Interviewer: The target is a helix-hairpin-helix domain-containing protein from Gammaproteobacteria: MKNLLKSLTLAISVLMASFSWASANEVNINTADAVTIAEVLTGVGEAKAKAIIAYRDEHGDFTSIEQLLEVKGIGEGTLNKNEGKIVVK

The starting antibody Fv is: VH: EVQLLESGGGLVQPGGSLRLSCAASGFTVEDAEMNWVRQAPGKGLEWVSSIDWDDGSTYYADSVKGRFTISRDNSKNTLYLQMNSLRAEDTAVYYCAGLDDDENEHVWGQGTTVTVSS VL: DIQMTQSPSSLSASVGDRVTITCRSSQRTGIFLNWYQQKPGKAPKLLIFVASYLQSGVPSRFRGSGSETDFTLTISGLQPEDSATYYCQQGRVGSRTFGGGTKVEIK

Here is the predicted structure of the unmutated complex.
């Protein structure tokens, strides 16, 4: 039972991660967590992903992609590299 | 405090070569998208070449492909443009321009003049 | 290279006028379009990037709009110091092509 449950948990985690990567050509910047943001967005590591979360926690949901320029470390080039990956809902 | 200073311009004959330099201060060339932009006398701005900050990929305008090479020396914080097989139509002021993505900062130099003439 | 068609090539207007300059890209550029101002003998100055984002220190009378292939720079309440040549530049990864420029003169 323990080994079967561990195997099922691992298989679910791997499937969830694979599904996440296969289906996550996009990330909703208003709902995604820092781990997902950092995995999907090029040039956005853990620190920058946390800065995005902190910004939206302080200022509310993003209303446009270019508003991400207000986040420290997020520049025009980062937005350009991630064109088509960022959803603002 | 942030400055780009171009040098290496001058008078050269057709078919000759020049290397332009762009020394950066107040930001790091390696972390910036760097560009060369030129302007012929009385004409508009023409993009020449870029080097990307992320992976160092290089891009060239069709008019200069195969003749010009953009490069950087990160230890000297300096951008270069090697110009070979120069033609009269390459006569221009050459500007160095940078975009520091982390600081979202756009910087232009004052230009260096290249004259290609017999 | 992506071609950028800018119009008009020149215009003459009075102080206080609203001026509109258009830029069309031969290929989609998304929101990645810049607007520059250049005065004679000077390096270009960035006004607007990412189609509509105003550069720090640029007066709010400058406004950028548009996306994909069609872009507009608007100057509301033209001032004498706005006499210059204006350039659009597509900013998509790869080439950074400029438009042909629009010379703005004060009557």
């Amino acid at each position: 039972m323990k080994n079967l449950l561990k195997s099922l948990t691992l298989a679910i985690s791997v499937l969830m991660a694979s599904f996440s990567w296969a289906s996550a050509n996009e990330v909703n910047i208003n709902t995604a967590d820092a781990v997902t943001i950092a995995e999907v967005l090029t040039g956005v590591g853990e620190a920058k992903a946390k800065a995005i979360i902190a910004y939206r926690d302080e200022h509310g949901d993003f209303t446009s992609i270019e508003q991400l320029l207000e986040v420290k470390g997020i520049g025009e080039g980062t937005l350009n590299k991630n064109e088509g990956k960022i959803v603002v809902k | 405090e942030v400055q780009l200073l171009e040098s290496g311009g001058g008078l050269v004959q057709p078919g000759g070569s020049l290397r332009l330099s762009c020394a950066a201060s107040g930001f790091t060339v390696e972390d910036a998208e760097m560009n060369w932009v030129r302007q012929a006398p009385g004409k508009g701005l023409e993009w020449v070449s870029s080097i990307d900050w992320d992976d160092g990929s290089t891009y060239y305008a069709d008019s200069v492909k195969g003749r010009f090479t953009i490069s950087r020396d990160n230890s000297k914080n300096t951008l270069y443009l090697q110009m070979n097989s120069l033609r009269a139509e390459d006569t221009a002021v050459y500007y160095c321009a940078g975009l520091d993505d982390d600081e979202n900062e756009h910087v232009w130099g004052q230009g260096t003049t290249v004259t290609v003439s017999s | 290279d992506i071609q950028m068609t800018q119009s008009p090539s020149s215009l003459s207007a009075s102080v206080g006028d609203r001026v509109t300059i258009t830029c069309r890209s031969s290929q989609r550029t998304g929101i990645f379009l810049n607007w520059y101002q250049q005065k004679p003998g000077k390096a270009p100055k960035l006004l607007i990037f990412v189609a509509s984002y105003l550069q720090s220190g640029v007066p709010s009378r400058f406004r950028g709009s548009g996306s994909e292939t069609d872009f507009t720079l608007t100057i509301s309440g033209l001032q004498p110091e706005d006499s210059a040549t204006y350039y659009c530049q597509q900013g998509r990864v790869g080439s950074r092509t400029f438009g042909g420029g629009t010379k703005v003169e004060i009557k």

How does it sit?

Designer: All structures and outcomes here are computed, with no experimental check. H: and L: mark the heavy and light chains, each numbered sequentially; target residues have no prefix. In CDR-H3, H:D101 hydrogen-bonds to the backbone from E76 to T78, where a helix begins, and H:D102 pairs with K48. CDR-H2 meets K81, while the light chain covers L69, E70, E76, N80 and E83.

Interviewer: In the first round, do H:D54L, H:D102E and L:V93L gain affinity?

Designer: Yes, predicted affinity improves, and this becomes the reference, our best so far. H:L54 lies against K81 as the aspartate did, perhaps suiting lysine's hydrocarbon stem. H:E102 keeps the K48 salt bridge, while position L:93 loses its N80 contact. No single change can take the credit.

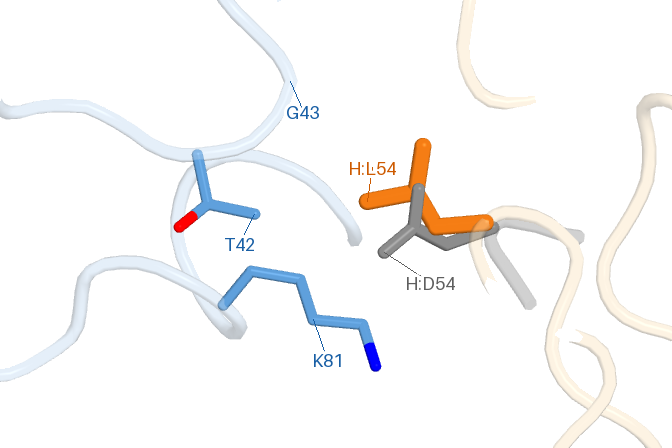
H:D54L beside T42, G43 and K81, with the old side chain gray, the new orange and target residues blue. Throughout, dashed lines are the polar contacts of just the one model drawn; the description keeps to bonds found in a majority of the models.

Interviewer: Should L:N34T with L:R92L be considered a gain in binding?

Designer: No, predicted binding is neutral, so the reference stays. Position L:34 only grazes E76 either way. L:L92 still touches E83 but cannot form arginine's salt bridge, which suggests that bridge is dispensable here.

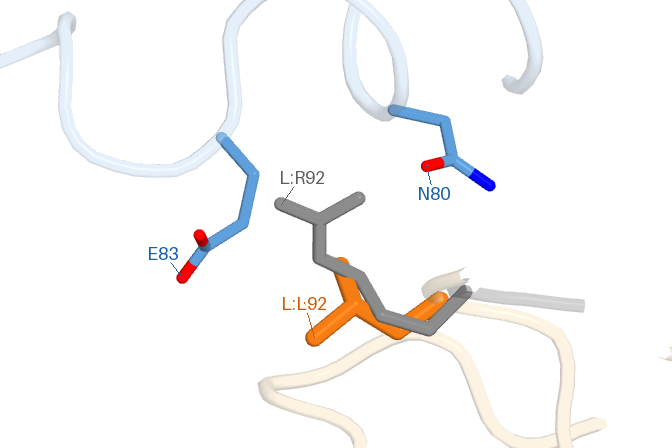
L:R92L beside N80 and E83.

Interviewer: Do L:F32V and L:G91K leave binding better or worse?

Designer: Better, as modelled, and both carry forward. The smaller L:V32 gives up L79 and E83, keeps N80 and touches E76. L:K91 retains the backbone hydrogen bond to N80 and adds a salt bridge to E76. Trimming the ring may make room for the lysine.

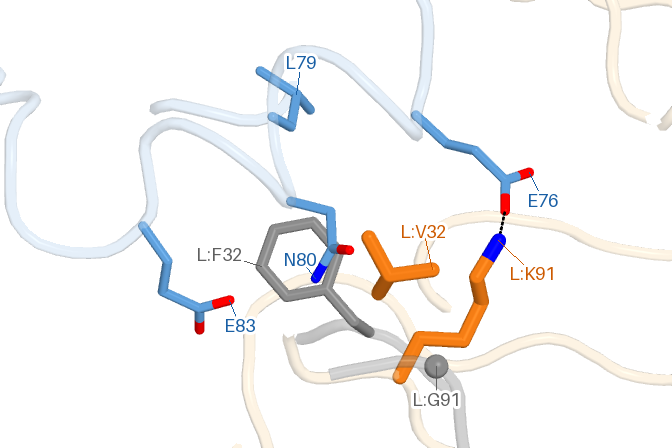
L:F32V and L:G91K with E76, L79, N80 and E83.

Interviewer: Is binding better after H:W53Q and H:D101F?

Designer: No, it's predicted to be far worse, with no reliable placement. H:W53 rests on G77 and K81 in the reference, and H:D101 bonds to the backbone from G75 to T78. Exposed amides at a helix's start welcome a carboxylate, and phenylalanine cannot bond to them, though losing the tryptophan may also matter.

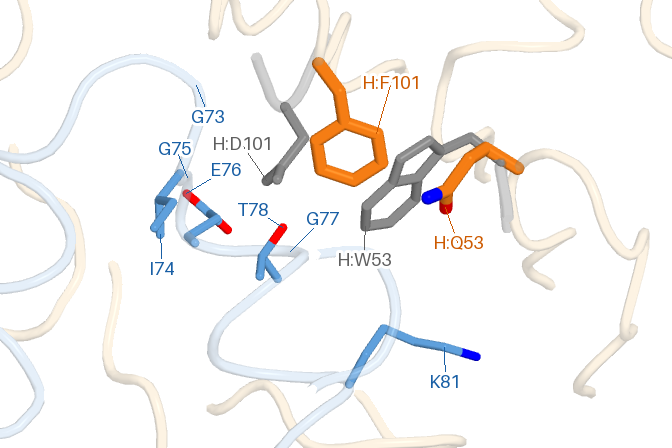
H:D101F and H:W53Q overlaid on the reference pose, near G73 to T78 and K81.

Interviewer: How does affinity respond to H:D101E with L:R96D?

Designer: Predicted affinity falls. The longer H:E101 keeps most of the hydrogen bonds but misses the E76 backbone. L:D96 loses arginine's bond to N80 and brings negative charge toward an acidic patch. Either could be responsible.

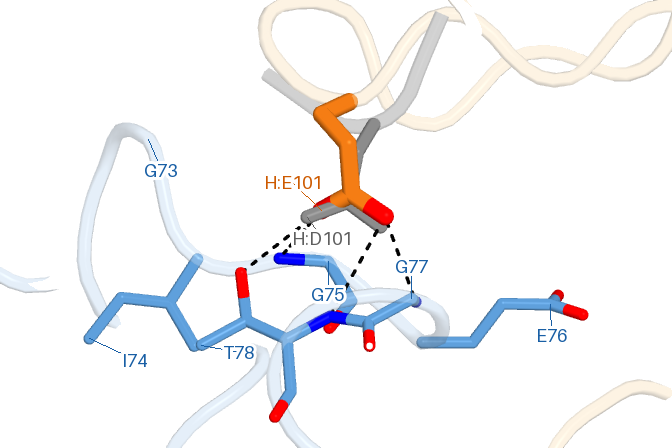
H:D101E beside G73 to T78.

Interviewer: Imagine the reference with only L:N34Q and L:Y53L. How would it compare?

Designer: Much lower affinity is expected. L:Q34 preserves the hydrogen bond to E76, so suspicion falls on L:Y53. Tyrosine lies against E66 and L69 and hydrogen-bonds to E70 and the E66 backbone. Leucine has no hydroxyl and hardly reaches that helix.

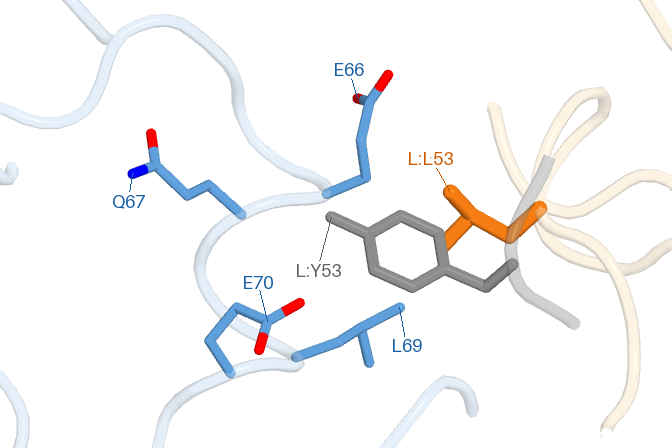
L:Y53L beside E66, Q67, L69 and E70.

Interviewer: Do the reversions H:L54D, H:E102D and L:K91G improve affinity?

Designer: No, they reduce predicted affinity. H:D54 gains a salt bridge to K81 but loses leucine's G43 contact, and H:D102 still pairs with K48. Glycine drops the L:K91 bridge to E76, although L:R96 takes it over. Extra salt bridges alone don't seem to make a better design.

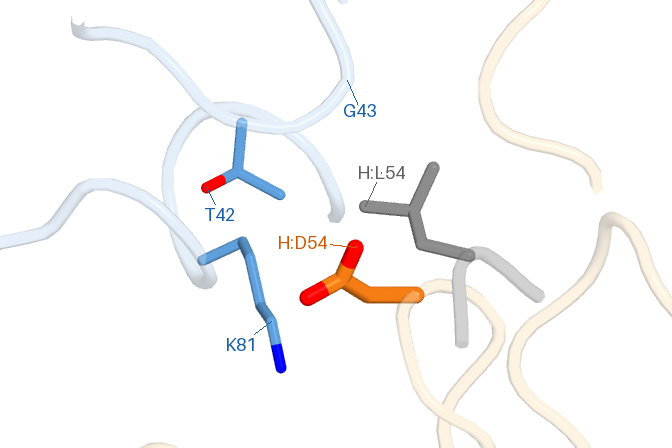
H:L54D beside T42, G43 and K81.

Interviewer: Would you call H:D55E with L:N34T a gain-of-binding variant?

Designer: No, it is predicted to lose binding. Position H:55 goes from brushing K81 to no lasting contact. L:N34 hydrogen-bonds to E76 in this reference, and threonine doesn't. That may explain why L:N34T seemed tolerable earlier, when there was no bond to lose.

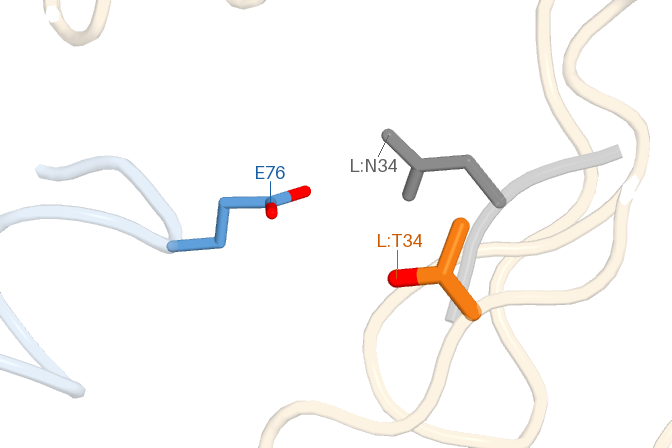
L:N34T beside E76.

Interviewer: Better or worse with L:G30R and L:V50L?

Designer: Far worse, by prediction. L:R30 makes fuller contact with E83 than glycine did. L:L50 keeps E66 and L69 but loses valine's contact with E76, and L:I31 leaves E66 and E83. Crowding is plausible, but the contacts don't fully explain so large a drop.

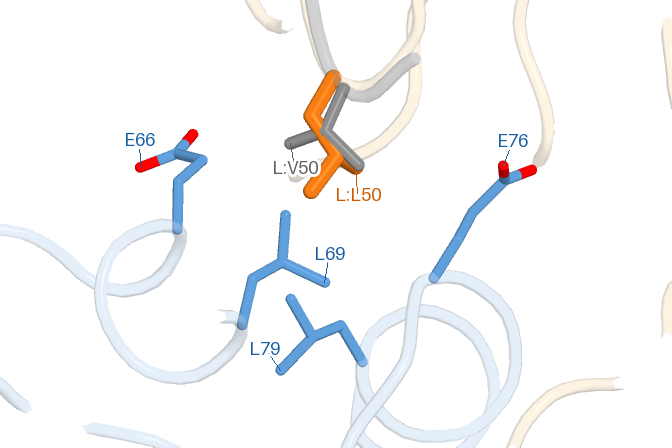
L:V50L among E66, L69, E76 and L79.

Interviewer: Is binding better after H:D101F and L:N34Y, or not?

Designer: The prediction is far worse, without a trustworthy pose. Phenylalanine again removes the carboxylate that caps the helix, while a bulky tyrosine replaces the asparagine bonded to E76. H:W53 is intact this time, which strengthens the suspicion against H:D101F.

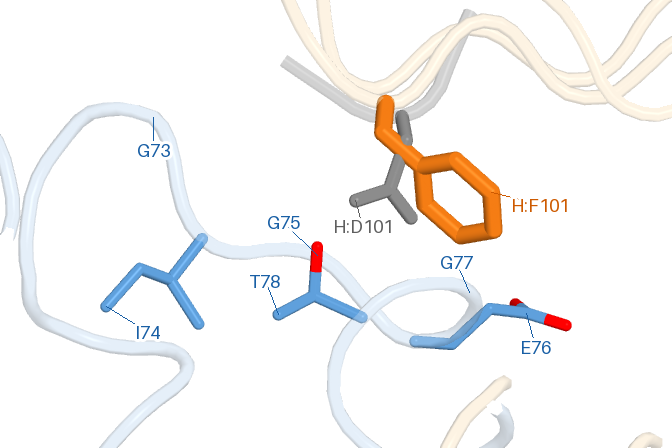
H:D101F overlaid on the reference pose, near G73 to T78.

Interviewer: Describe the effect of H:L99I with H:E102P.

Designer: Predicted affinity drops. Isoleucine, branching nearer the backbone, only skims E76 where leucine sat against it. Proline touches G73 but gives up the K48 salt bridge and may constrain the loop. A new bond from H:N104 to E76 apparently doesn't compensate.

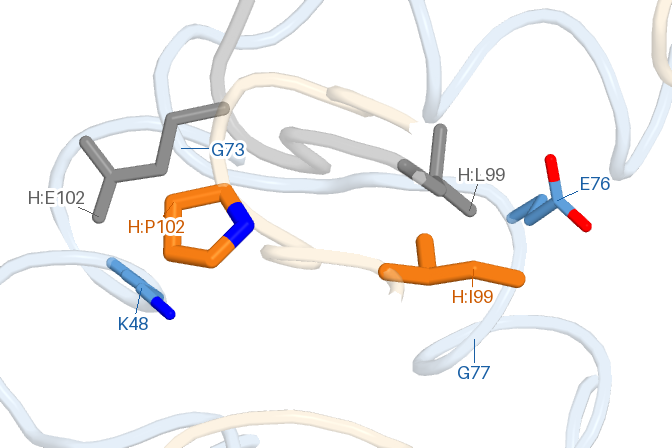
H:E102P and H:L99I with K48, G73, E76 and G77.

Interviewer: How would a version with H:D52Y, L:G30Q and L:Y53I compare?

Designer: Its computed affinity is far below the reference's. H:Y52 trades the K81 salt bridge for a hydrogen bond to N80, though H:D55 picks up K81. Position L:30 still just brushes E83. L:I53, like leucine before it, loses the bonds to E66 and E70, again pointing to the tyrosine.

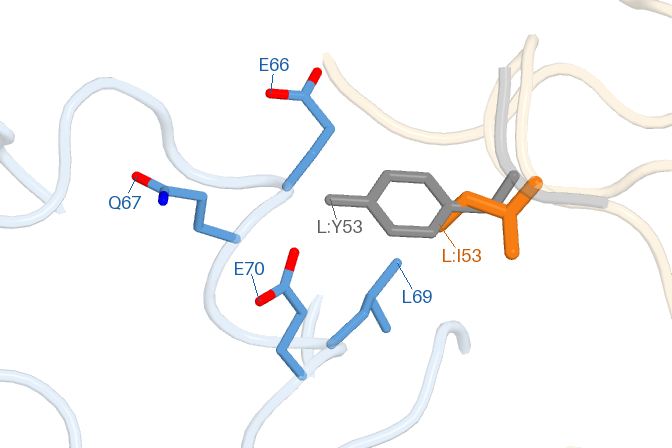
L:Y53I beside E66, Q67, L69 and E70.

Interviewer: Do H:N104H and L:T29N gain affinity?

Designer: Yes, predicted affinity improves, making this the reference. The light contact of H:104 shifts from G75 and E76 to L69, I74 and G75, and L:29 loses its faint touch on E83. Elsewhere, H:E102 meets G73 and L:R92 regains its E83 salt bridge. The changed residues' own contacts don't explain the gain.

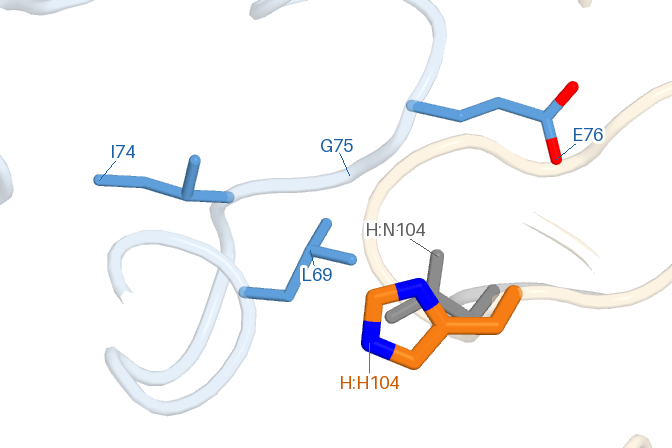
H:N104H near L69, I74, G75 and E76.

Interviewer: Should H:D101Q, L:I31R and L:R92L count as a gain in binding?

Designer: No, a large loss is predicted, and the placement is uncertain. The changes replace the helix-capping aspartate, the isoleucine against E66 and the arginine paired with E83. Glutamine can hydrogen-bond, but being longer and uncharged, it probably makes a poorer cap.

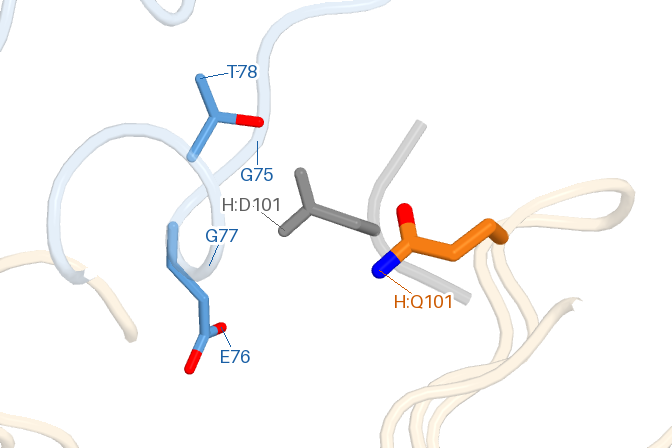
H:D101Q overlaid on the reference pose, near G75 to T78.

Interviewer: Do L:I31L and L:V50T leave it better or worse?

Designer: Far worse in the prediction, with no dependable pose. In the reference, L:I31 touches E66 and L:V50 nestles among E66, L69 and E76. Threonine matches valine's shape but is polar, while leucine moves isoleucine's branch. This patch may be particular about both shape and polarity.

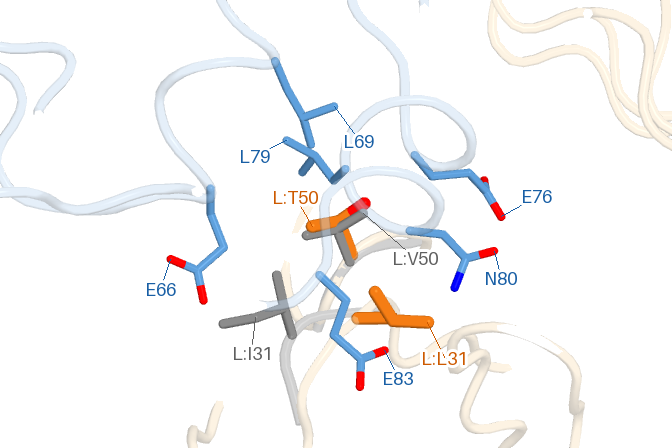
L:V50T and L:I31L overlaid on the reference pose, near E66, L69, E76, L79, N80 and E83.

Interviewer: Is binding better after H:L99I, H:D101T and H:E102H?

Designer: No, it's modelled as far worse, and the pose moves. H:I99 scarcely meets E76, and H:H102 loses the K48 salt bridge. H:T101 still touches G77, but its hydrogen bonding shrinks to a backbone link with G75.

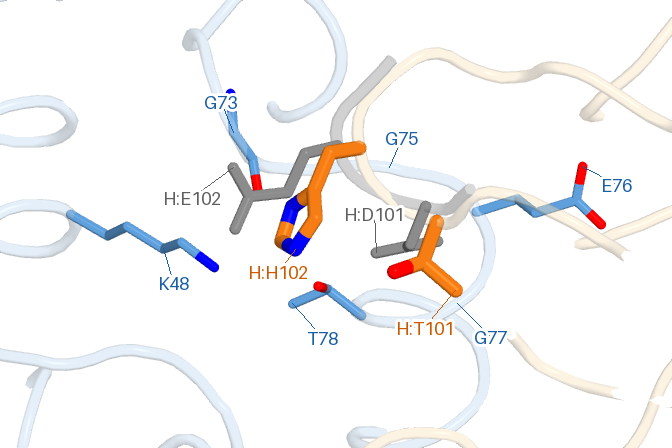
H:D101T and H:E102H with K48, G73 and G75 to T78.

Interviewer: Which design comes out best?

Designer: The one from round thirteen: VH: EVQLLESGGGLVQPGGSLRLSCAASGFTVEDAEMNWVRQAPGKGLEWVSSIDWLDGSTYYADSVKGRFTISRDNSKNTLYLQMNSLRAEDTAVYYCAGLDDEEHEHVWGQGTTVTVSS VL: DIQMTQSPSSLSASVGDRVTITCRSSQRNGIVLNWYQQKPGKAPKLLIFVASYLQSGVPSRFRGSGSETDFTLTISGLQPEDSATYYCQQKRLGSRTFGGGTKVEIK

It carries H:D54L, H:D102E, H:N104H, L:T29N, L:F32V, L:G91K and L:V93L. It is predicted to bind far better than the start, with a confidently modelled interface.

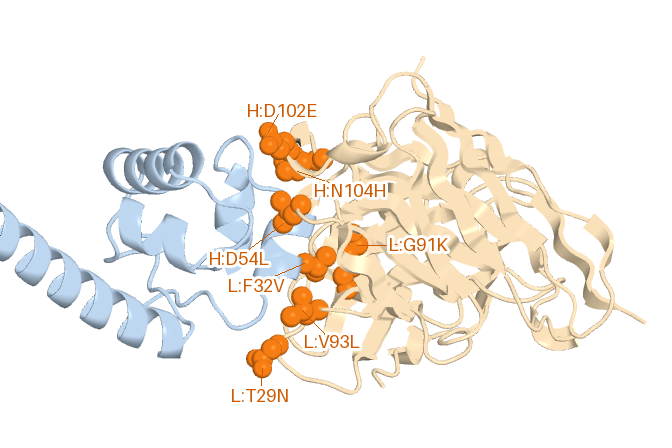
The final complex, with the target pale blue, the binder pale orange and side chains that differ from the start as orange spheres.

Interviewer: What does this target want from a binder?

Designer: The predictions favor a short carboxylate, H:D101, against the backbone from G75 to T78. Around E76 they favor L:K91's positive charge, hydrogen bonds from L:N34 and H:H106, and nonpolar contact from H:L99 and L:V32. The helix bearing E66, L69 and E70 suits L:Y53's ring and hydroxyl, with compact, branched L:I31 and L:V50 alongside. K81 suits the acidic H:D52 plus H:W53 and H:L54, K48 an acid at H:102, and N80 a hydrogen bond from L:R96.

They disfavor replacing H:D101, putting an aliphatic residue at L:53, removing the acid at H:102, or altering size or polarity at L:50. Every variant combines changes, so these preferences for individual positions remain inferences.